The target, annotated as ubiquitin, has the sequence: MYINITVDLSRYQRKTLDLRVSDRQPVKQLIRTVWTIAGIQKAPRSGYWVRVENKEQMIRGFDILGDKRISDGDKLTVL

The starting binder is an antibody Fv: VH: QITLKESGPTLVKPTQTLTLTCTFSGFSVDEEGVEASWIRQPPGKALEWLASIAWSDTQIYNPSLKSRLTVTKDTSKNQVVLTMTNMDPVDTATYYCARAFGGAFAYWGQGTLVTVSS VL: DIQMTQSPSSLSTSVGDRVTITCRASQDIDDSLAWYQQKPGKAPKLLIYDATSLHSGVASRFSGSGSGTDFTFTISSLQPEDVATYFCQQYFTGRSTFGQGTKLEIK

In silico complex, binder last:
Amino acid sequence: MYINITVDLSRYQRKTLDLRVSDRQPVKQLIRTVWTIAGIQKAPRSGYWVRVENKEQMIRGFDILGDKRISDGDKLTVL
Amino acid sequence: QITLKESGPTLVKPTQTLTLTCTFSGFSVDEEGVEASWIRQPPGKALEWLASIAWSDTQIYNPSLKSRLTVTKDTSKNQVVLTMTNMDPVDTATYYCARAFGGAFAYWGQGTLVTVSS
Amino acid sequence: DIQMTQSPSSLSTSVGDRVTITCRASQDIDDSLAWYQQKPGKAPKLLIYDATSLHSGVASRFSGSGSGTDFTFTISSLQPEDVATYFCQQYFTGRSTFGQGTKLEIK
Repeated sequence: MYINITVDLSRYQRKTLDLRVSDRQPVKQLIRTVWTIAGIQKAPRSGYWVRVENKEQMIRGFDILGDKRISDGDKLTVL
Repeated sequence: QITLKESGPTLVKPTQTLTLTCTFSGFSVDEEGVEASWIRQPPGKALEWLASIAWSDTQIYNPSLKSRLTVTKDTSKNQVVLTMTNMDPVDTATYYCARAFGGAFAYWGQGTLVTVSS
Repeated sequence: DIQMTQSPSSLSTSVGDRVTITCRASQDIDDSLAWYQQKPGKAPKLLIYDATSLHSGVASRFSGSGSGTDFTFTISSLQPEDVATYFCQQYFTGRSTFGQGTKLEIK
């Protein structure tokens, strides 16, 4: 299913993105999509870790968004 | 400079519990994104991943060995500790600690040979 | 568990030759695959991660390709210092498994 999320890229000096994505994709794929959109050339500093700010939850590259209960309105910070 | 060093006994008798310690230098085990892993290699054989512990305290175990393994983190000493129960001669191997980046192991300790025999 | 089948098990070739080693995964692992070099008595050294990305400080003669289930590691021009065992690692689920290795020798 598709979900609307906010991706905070402030640690990489980029604007926050509002995205509609499949919740069946892994975090690693989400980050690659975001890197392409934001034009970030350097690798993620933490190796594909994401903080779900509104849920106090950590997820990582191999986690599937829907399996970790990521849903509409979630705010994700790439670490 | 990032370094990892394994320490612990080199000889263990069958049925005993093995405790190995990995000491980290050049970074903290609690730093964001850090994942430490234990991997072993029997002489002349393939590597086998044992367990991992992340900066978030999430632990993952090799399912075939899960009942025998515990991995813990001691932040004050900057160490990760592996405990493996009921050792058997087939567990004779070089034991490595390693640090993952995105799942790949970019940094390795020198390894320590653990021999299990009577 | 995801099994990694690596071939060949050993390879003997000449300095300057192209070397090709393959790994096959028992299921789709996307690009979650790394290649390592290991010399006798030493810890493994990471060469390639995410199937195709060269790790920092690794010579450009090393490369990786593939995704899904079939992966290839290439040395474009074999050097004397490349004598080692090479193996792959999958990390698709965080429960890593390794190929059995390819022993590379020079004729």

Numbering is sequential along each chain, and binder residues are marked VH or VL. The site combines basic and hydrophobic side chains. VH Glu32 forms salt bridges with target Arg11 and Arg51, VH Glu35 with target Arg60, and VL Asp31 and Asp50 with Lys28 and Arg32 on a target helix. VH Trp55 lies against target Trp49, Met58 and Leu79, and VH Ile60 against target Phe62.

All structures and binding outcomes here are computed predictions, not measurements. Each design is compared with its parent, the best design so far.

## Design 1: VH G103D

With VH G103D installed, the binder is predicted to be inferior to its parent. This CDR-H3 glycine has no steady contact, whereas aspartate forms a salt bridge with target Arg60 and rests against Phe62. However, VH Phe101 loses contact with target Gly47, so the new pairing may come at a cost to the loop's fit. The starting design remains the parent.

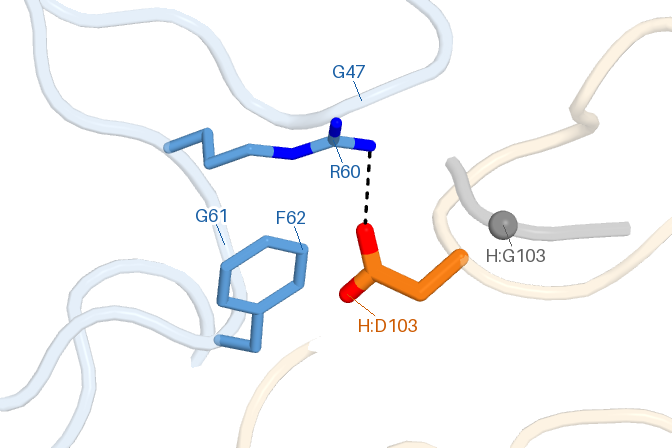
VH G103D, with the old residue in gray, the new in orange, and target Gly47, Arg60, Gly61 and Phe62 in blue. Dashes in these pictures mark polar contacts in a single prediction; the discussion ignores those that don't recur across predictions.

## Design 2: VH G102F and G103D

The VH G102F and G103D variant, modelled in complex with the target, is seemingly a stronger binder. VH Gly102 only grazes target Gly47 and Tyr48, while phenylalanine packs against both and Pro44. VH Asp103 again pairs with target Arg60, and now also hydrogen-bonds to the Phe62 backbone. Only the phenylalanine separates this sequence from design 1, suggesting that covering this target loop tips the balance. Both mutations are carried forward.

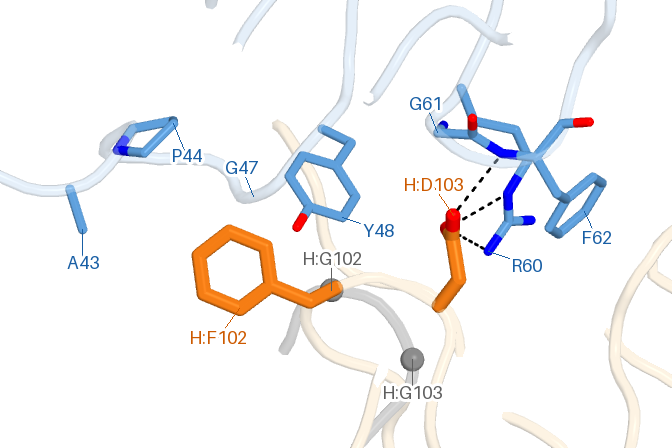
VH G102F and G103D with target Pro44, Gly47, Tyr48, Arg60 and Phe62.

## Design 3: VL Y91L

The model output for VL Y91L is severely impaired binding. This CDR-L3 tyrosine only brushes target Lys28 and Phe62, yet the leucine variant cannot be placed reliably. Such light contacts do not explain the loss, although the ring may support neighbouring loops. Tyrosine is retained.

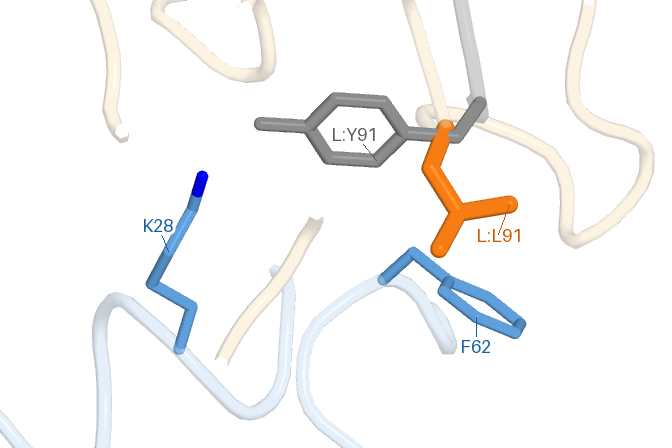
VL Y91L beside target Lys28 and Phe62.

## Design 4: VL G94T

With VL G94T installed, the binder is expected to prove far inferior. The glycine, also in CDR-L3, makes marginal contact with target Phe62, and the variant has no dependable pose. There may be no room for a branched side chain, or the loop may need glycine's backbone freedom. The parent stands.

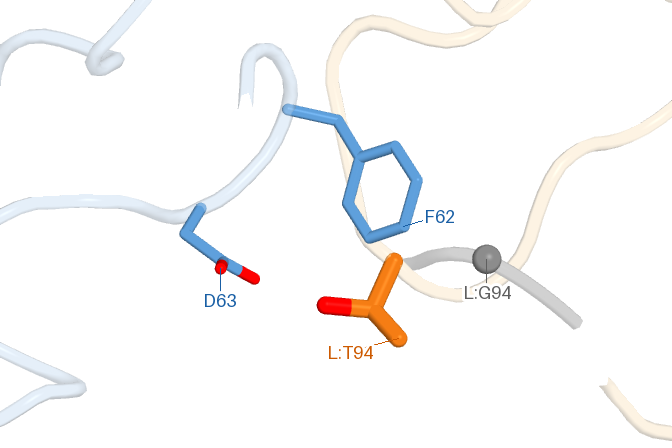
VL G94T beside target Phe62 and Asp63.

## Design 5: VL G94L

Modelled with the target, the VL G94L variant appears to be a much weaker binder. Leucine could in principle extend glycine's slight contact with target Phe62, but no convincing complex emerges. Since polar and hydrophobic replacements fare alike, the constraint is probably space or backbone shape. Glycine stays.

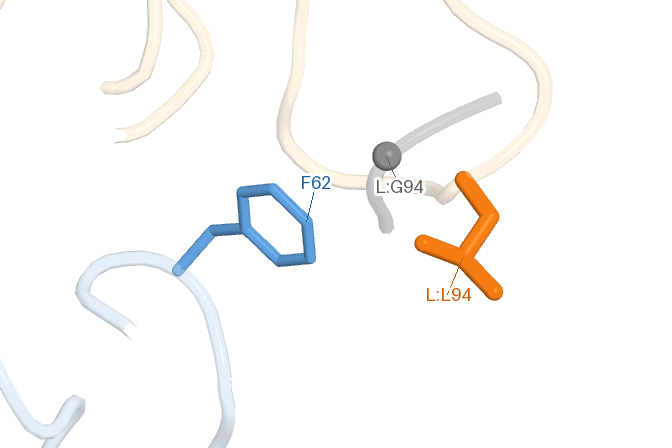
VL G94L laid onto the parent's pose, with target Phe62.

## Design 6: VH D103V

For VH D103V, the prediction is greatly impaired binding. The aspartate pairs with target Arg60 and both packs against and hydrogen-bonds to Phe62, while the valine variant's placement is uncertain. Valine's side chain can supply neither polar interaction, and its branching may also strain CDR-H3. The mutation is discarded.

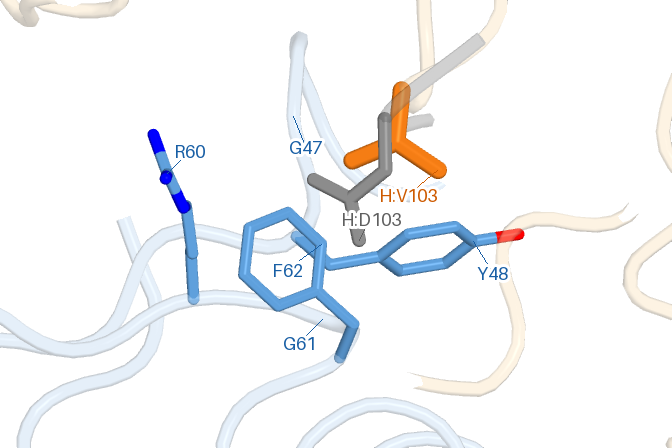
VH D103V among target Gly47, Tyr48, Arg60, Gly61 and Phe62.

## Design 7: VL D31Q

With VL D31Q in place, the binder is predicted to be inferior. The CDR-L1 aspartate bridges target Lys28 and Arg32, whereas neutral glutamine scarcely reaches Arg32. That arginine gains VL Asp30 as a partner but loses VL Asp50, and some CDR-H3 packing disappears. The basic helix seems to favor a negative charge here, and the parent is kept.

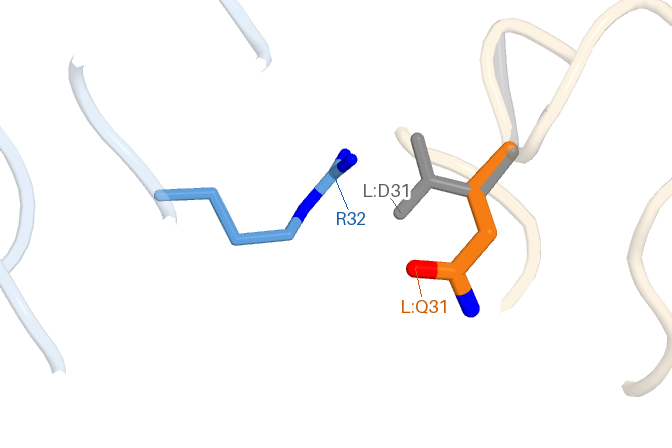
VL D31Q with target Arg32, the parent laid onto the new pose.

## Design 8: VH F102D and VL D50N

The variant combining VH F102D and VL D50N is, as modelled, a weaker binder. VH Asp102 keeps the ring's contact with target Tyr48 but not Pro44 or Gly47. In CDR-L2, VL Asn50 offers only a hydrogen bond to target Lys28, replacing salt bridges to Lys28 and Arg32 and a hydrogen bond to Tyr48. Lost packing, lost charge or both could be responsible. Neither mutation is kept.

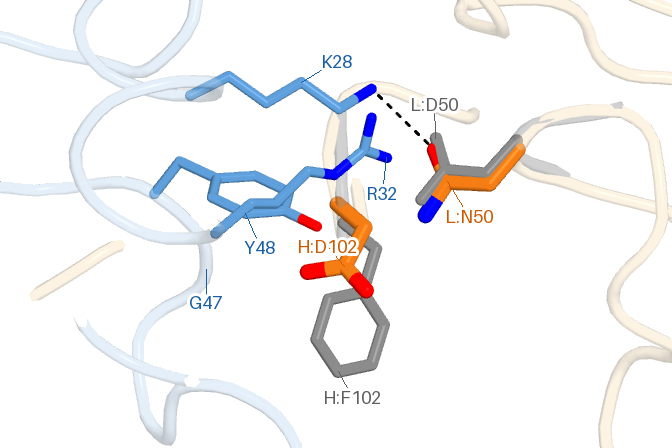
VH F102D and VL D50N with target Lys28, Arg32, Gly47 and Tyr48, the parent laid onto the new pose.

## Design 9: VH D103H

The model output for VH D103H is impaired binding. Histidine lies against target Arg60 and Phe62, and hydrogen-bonds to the backbone of Gly61 instead of Phe62. The salt bridge is gone, as is the contact of VH Phe101 with target Gly47. As with valine, the missing negative charge is a plausible cause, and aspartate is retained.

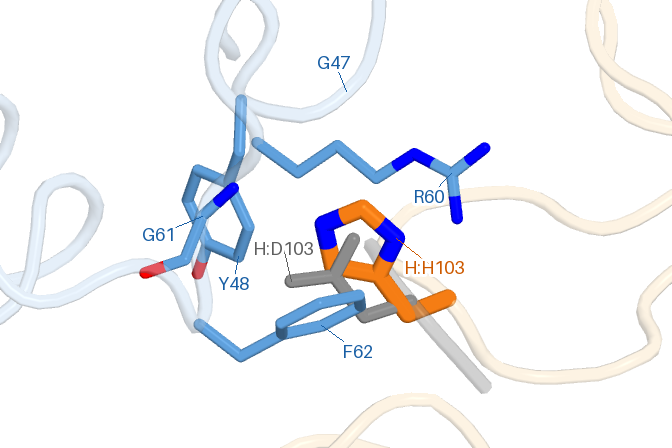
VH D103H among target Gly47, Tyr48, Arg60, Gly61 and Phe62.

## Design 10: VL D31E

With VL D31E installed, the binder is expected to be inferior. Glutamate preserves the salt bridge to target Arg32 but loses that to Lys28, and VH Phe101 again leaves target Gly47. Charge alone is apparently insufficient: glutamate and glutamine are both longer than aspartate, which seems better sized to engage both basic residues. The parent is unchanged.

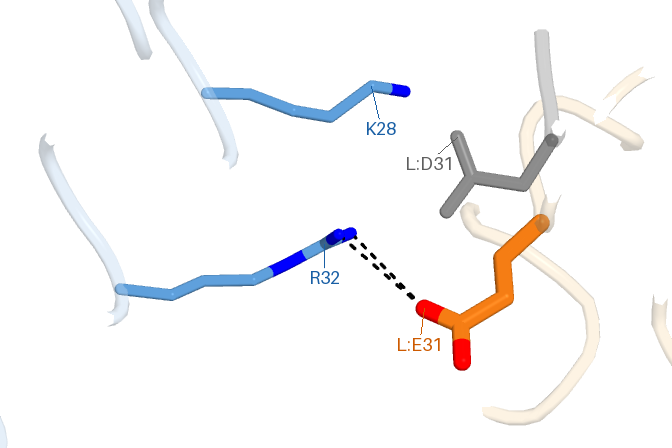
VL D31E beside target Lys28 and Arg32.

## Design 11: VH F101S and F102V

The VH F101S and F102V variant, modelled on the target, is seemingly a far weaker binder. Serine gives up the contact with target Gly47, and valine reaches target Gly47 and Tyr48 but no longer Pro44. VH Asp103 also loses its salt bridge to target Arg60, although VH Ser56 gains contact with target Met58. Removing both rings may unsettle CDR-H3, but their effects cannot be separated. Both phenylalanines stay.

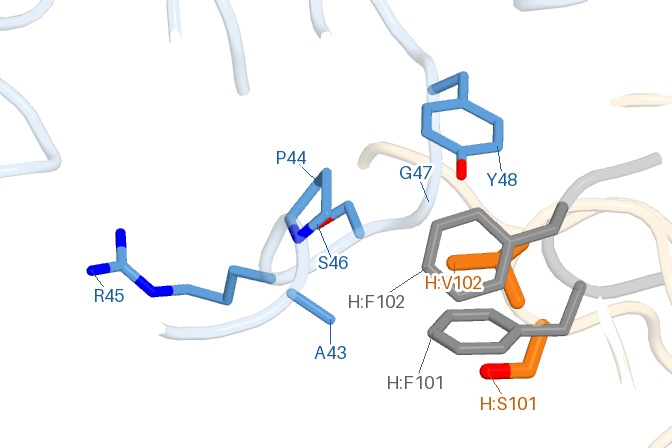
VH F101S and F102V along the target loop from Ala43 to Tyr48.

## Design 12: VH E35Y and W55V

For VH E35Y with W55V, the computed result is severely impaired binding. In the parent, the CDR-H1 glutamate pairs with target Arg60, and the CDR-H2 tryptophan covers target Trp49, Met58 and Leu79. The variant yields no trustworthy pose. Losing either the charge or the broad aromatic surface could account for this, and both mutations are dropped.

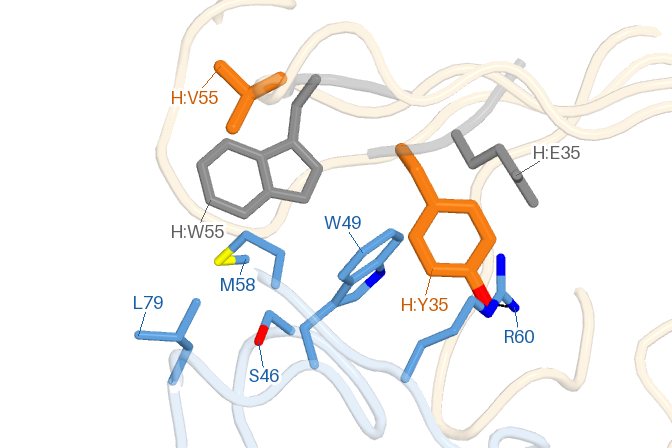
VH E35Y and W55V with target Trp49, Met58, Arg60 and Leu79.

## Design 13: VL S32F

With VL S32F installed, the binder is predicted to prove superior. This CDR-L1 position trades a hydrogen bond to target Lys28 for packing against Pro26, Lys28, Gly61 and Phe62. Burying this surface probably outweighs the lost bond. VH Phe101 loses target Gly47 here too, so that contact is not required for a predicted gain. This design becomes the parent.

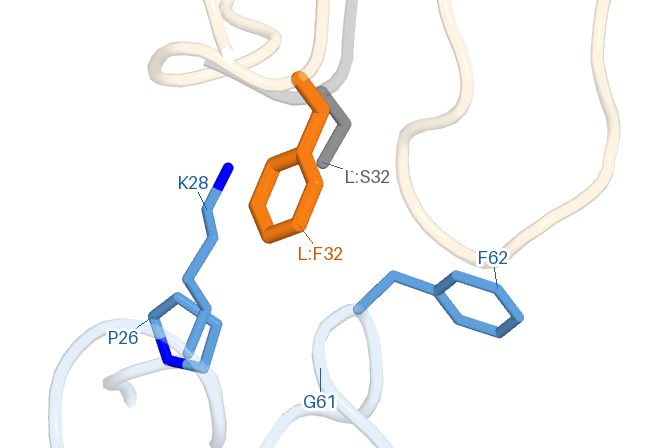
VL S32F among target Pro26, Lys28, Gly61 and Phe62.

## Design 14: VL D50G

The modelled VL D50G variant appears to bind far more weakly. The aspartate rests against target Lys28, forms salt bridges with it and Arg32, and hydrogen-bonds to Tyr48. Glycine has no side chain to do this, and the complex cannot be modelled with confidence. The aspartate probably anchors VL to the helix, and it is retained.

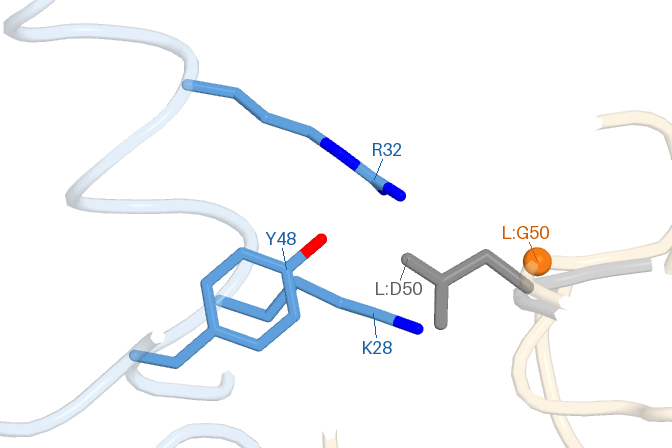
VL D50G laid onto the parent's pose, with target Lys28, Arg32 and Tyr48.

## Design 15: VL D31E and Y91V

The model output for VL D31E with Y91V is impaired binding. Glutamate again keeps only target Arg32, while valine replaces tyrosine's faint contact with target Phe62 by a hydrogen bond from its own backbone to Lys28. VH Asp103 switches from target Arg60 to Lys28, and VL Phe32 loses target Pro26. This rearrangement may be costly, but cannot be assigned to either mutation. Neither is kept.

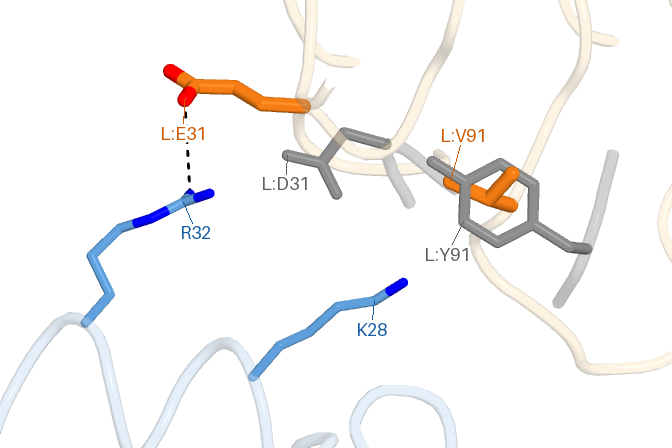
VL D31E and Y91V beside target Lys28 and Arg32.

## Design 16: VL T93R

With VL T93R installed, the binder is expected to be superior. The CDR-L3 threonine merely skims target Phe62, whereas arginine lies along Ile64 and forms a salt bridge with Asp67. VH Asp103 also regains its hydrogen bond to the target Phe62 backbone. These gains seem to outweigh the nearby positive charge of target Arg24, and the mutation is kept.

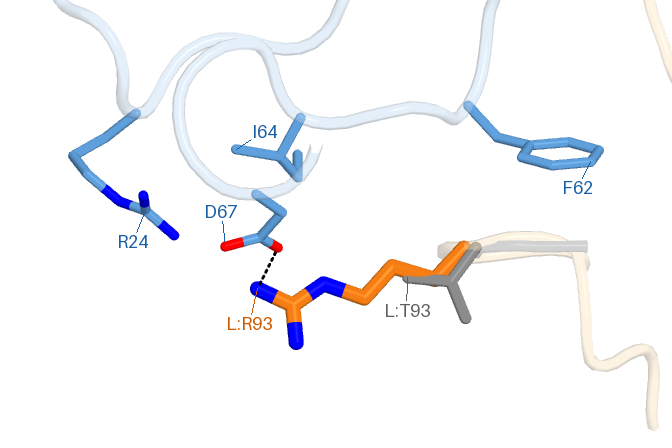
VL T93R with target Arg24, Phe62, Ile64 and Asp67.

## The resulting interface

Design 16 is the best overall, carrying VH G102F and G103D with VL S32F and T93R, and is predicted to bind far better than the starting Fv. Its sequence is: VH: QITLKESGPTLVKPTQTLTLTCTFSGFSVDEEGVEASWIRQPPGKALEWLASIAWSDTQIYNPSLKSRLTVTKDTSKNQVVLTMTNMDPVDTATYYCARAFFDAFAYWGQGTLVTVSS VL: DIQMTQSPSSLSTSVGDRVTITCRASQDIDDFLAWYQQKPGKAPKLLIYDATSLHSGVASRFSGSGSGTDFTFTISSLQPEDVATYFCQQYFRGRSTFGQGTKLEIK

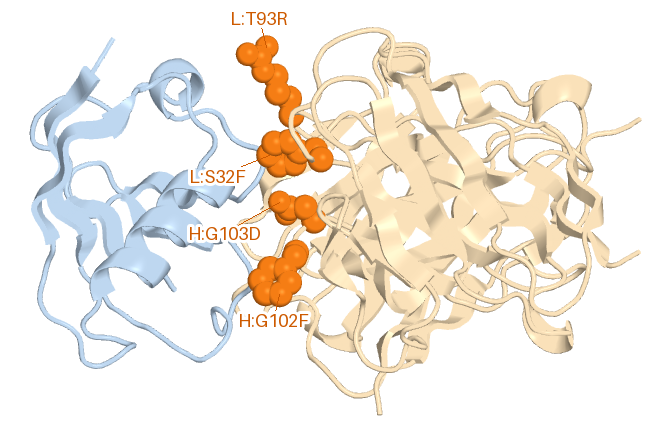
The final complex, with the target pale blue, the binder pale orange and the mutated side chains as orange spheres.

The predictions favor acidic side chains opposite the target's basic ones. VL Asp31 and Asp50 engage target Lys28 and Arg32, VH Glu35 and Asp103 engage target Arg60, and VH Glu32 pairs with target Arg11. A long basic side chain at VL 93 reverses this pattern to reach target Asp67.

They also favor aromatic rings over the target's nonpolar surfaces: VH Phe102 on target Pro44, Gly47 and Tyr48, and VL Phe32 between target Pro26 and Phe62. VH Trp55 covers target Trp49, Met58 and Leu79, although its contribution, like those of VH Glu32 and Glu35, is not tested in isolation.

The changes to avoid, on these predictions, are neutralizing or lengthening VL Asp31, removing the charge at VL 50 or VH 103, and shrinking the VH aromatics. Context matters, since VH Asp103 is disfavored when introduced alone but preferred to valine or histidine beside VH Phe102. VL Tyr91 and Gly94 are also best preserved, even though they make little contact with the target.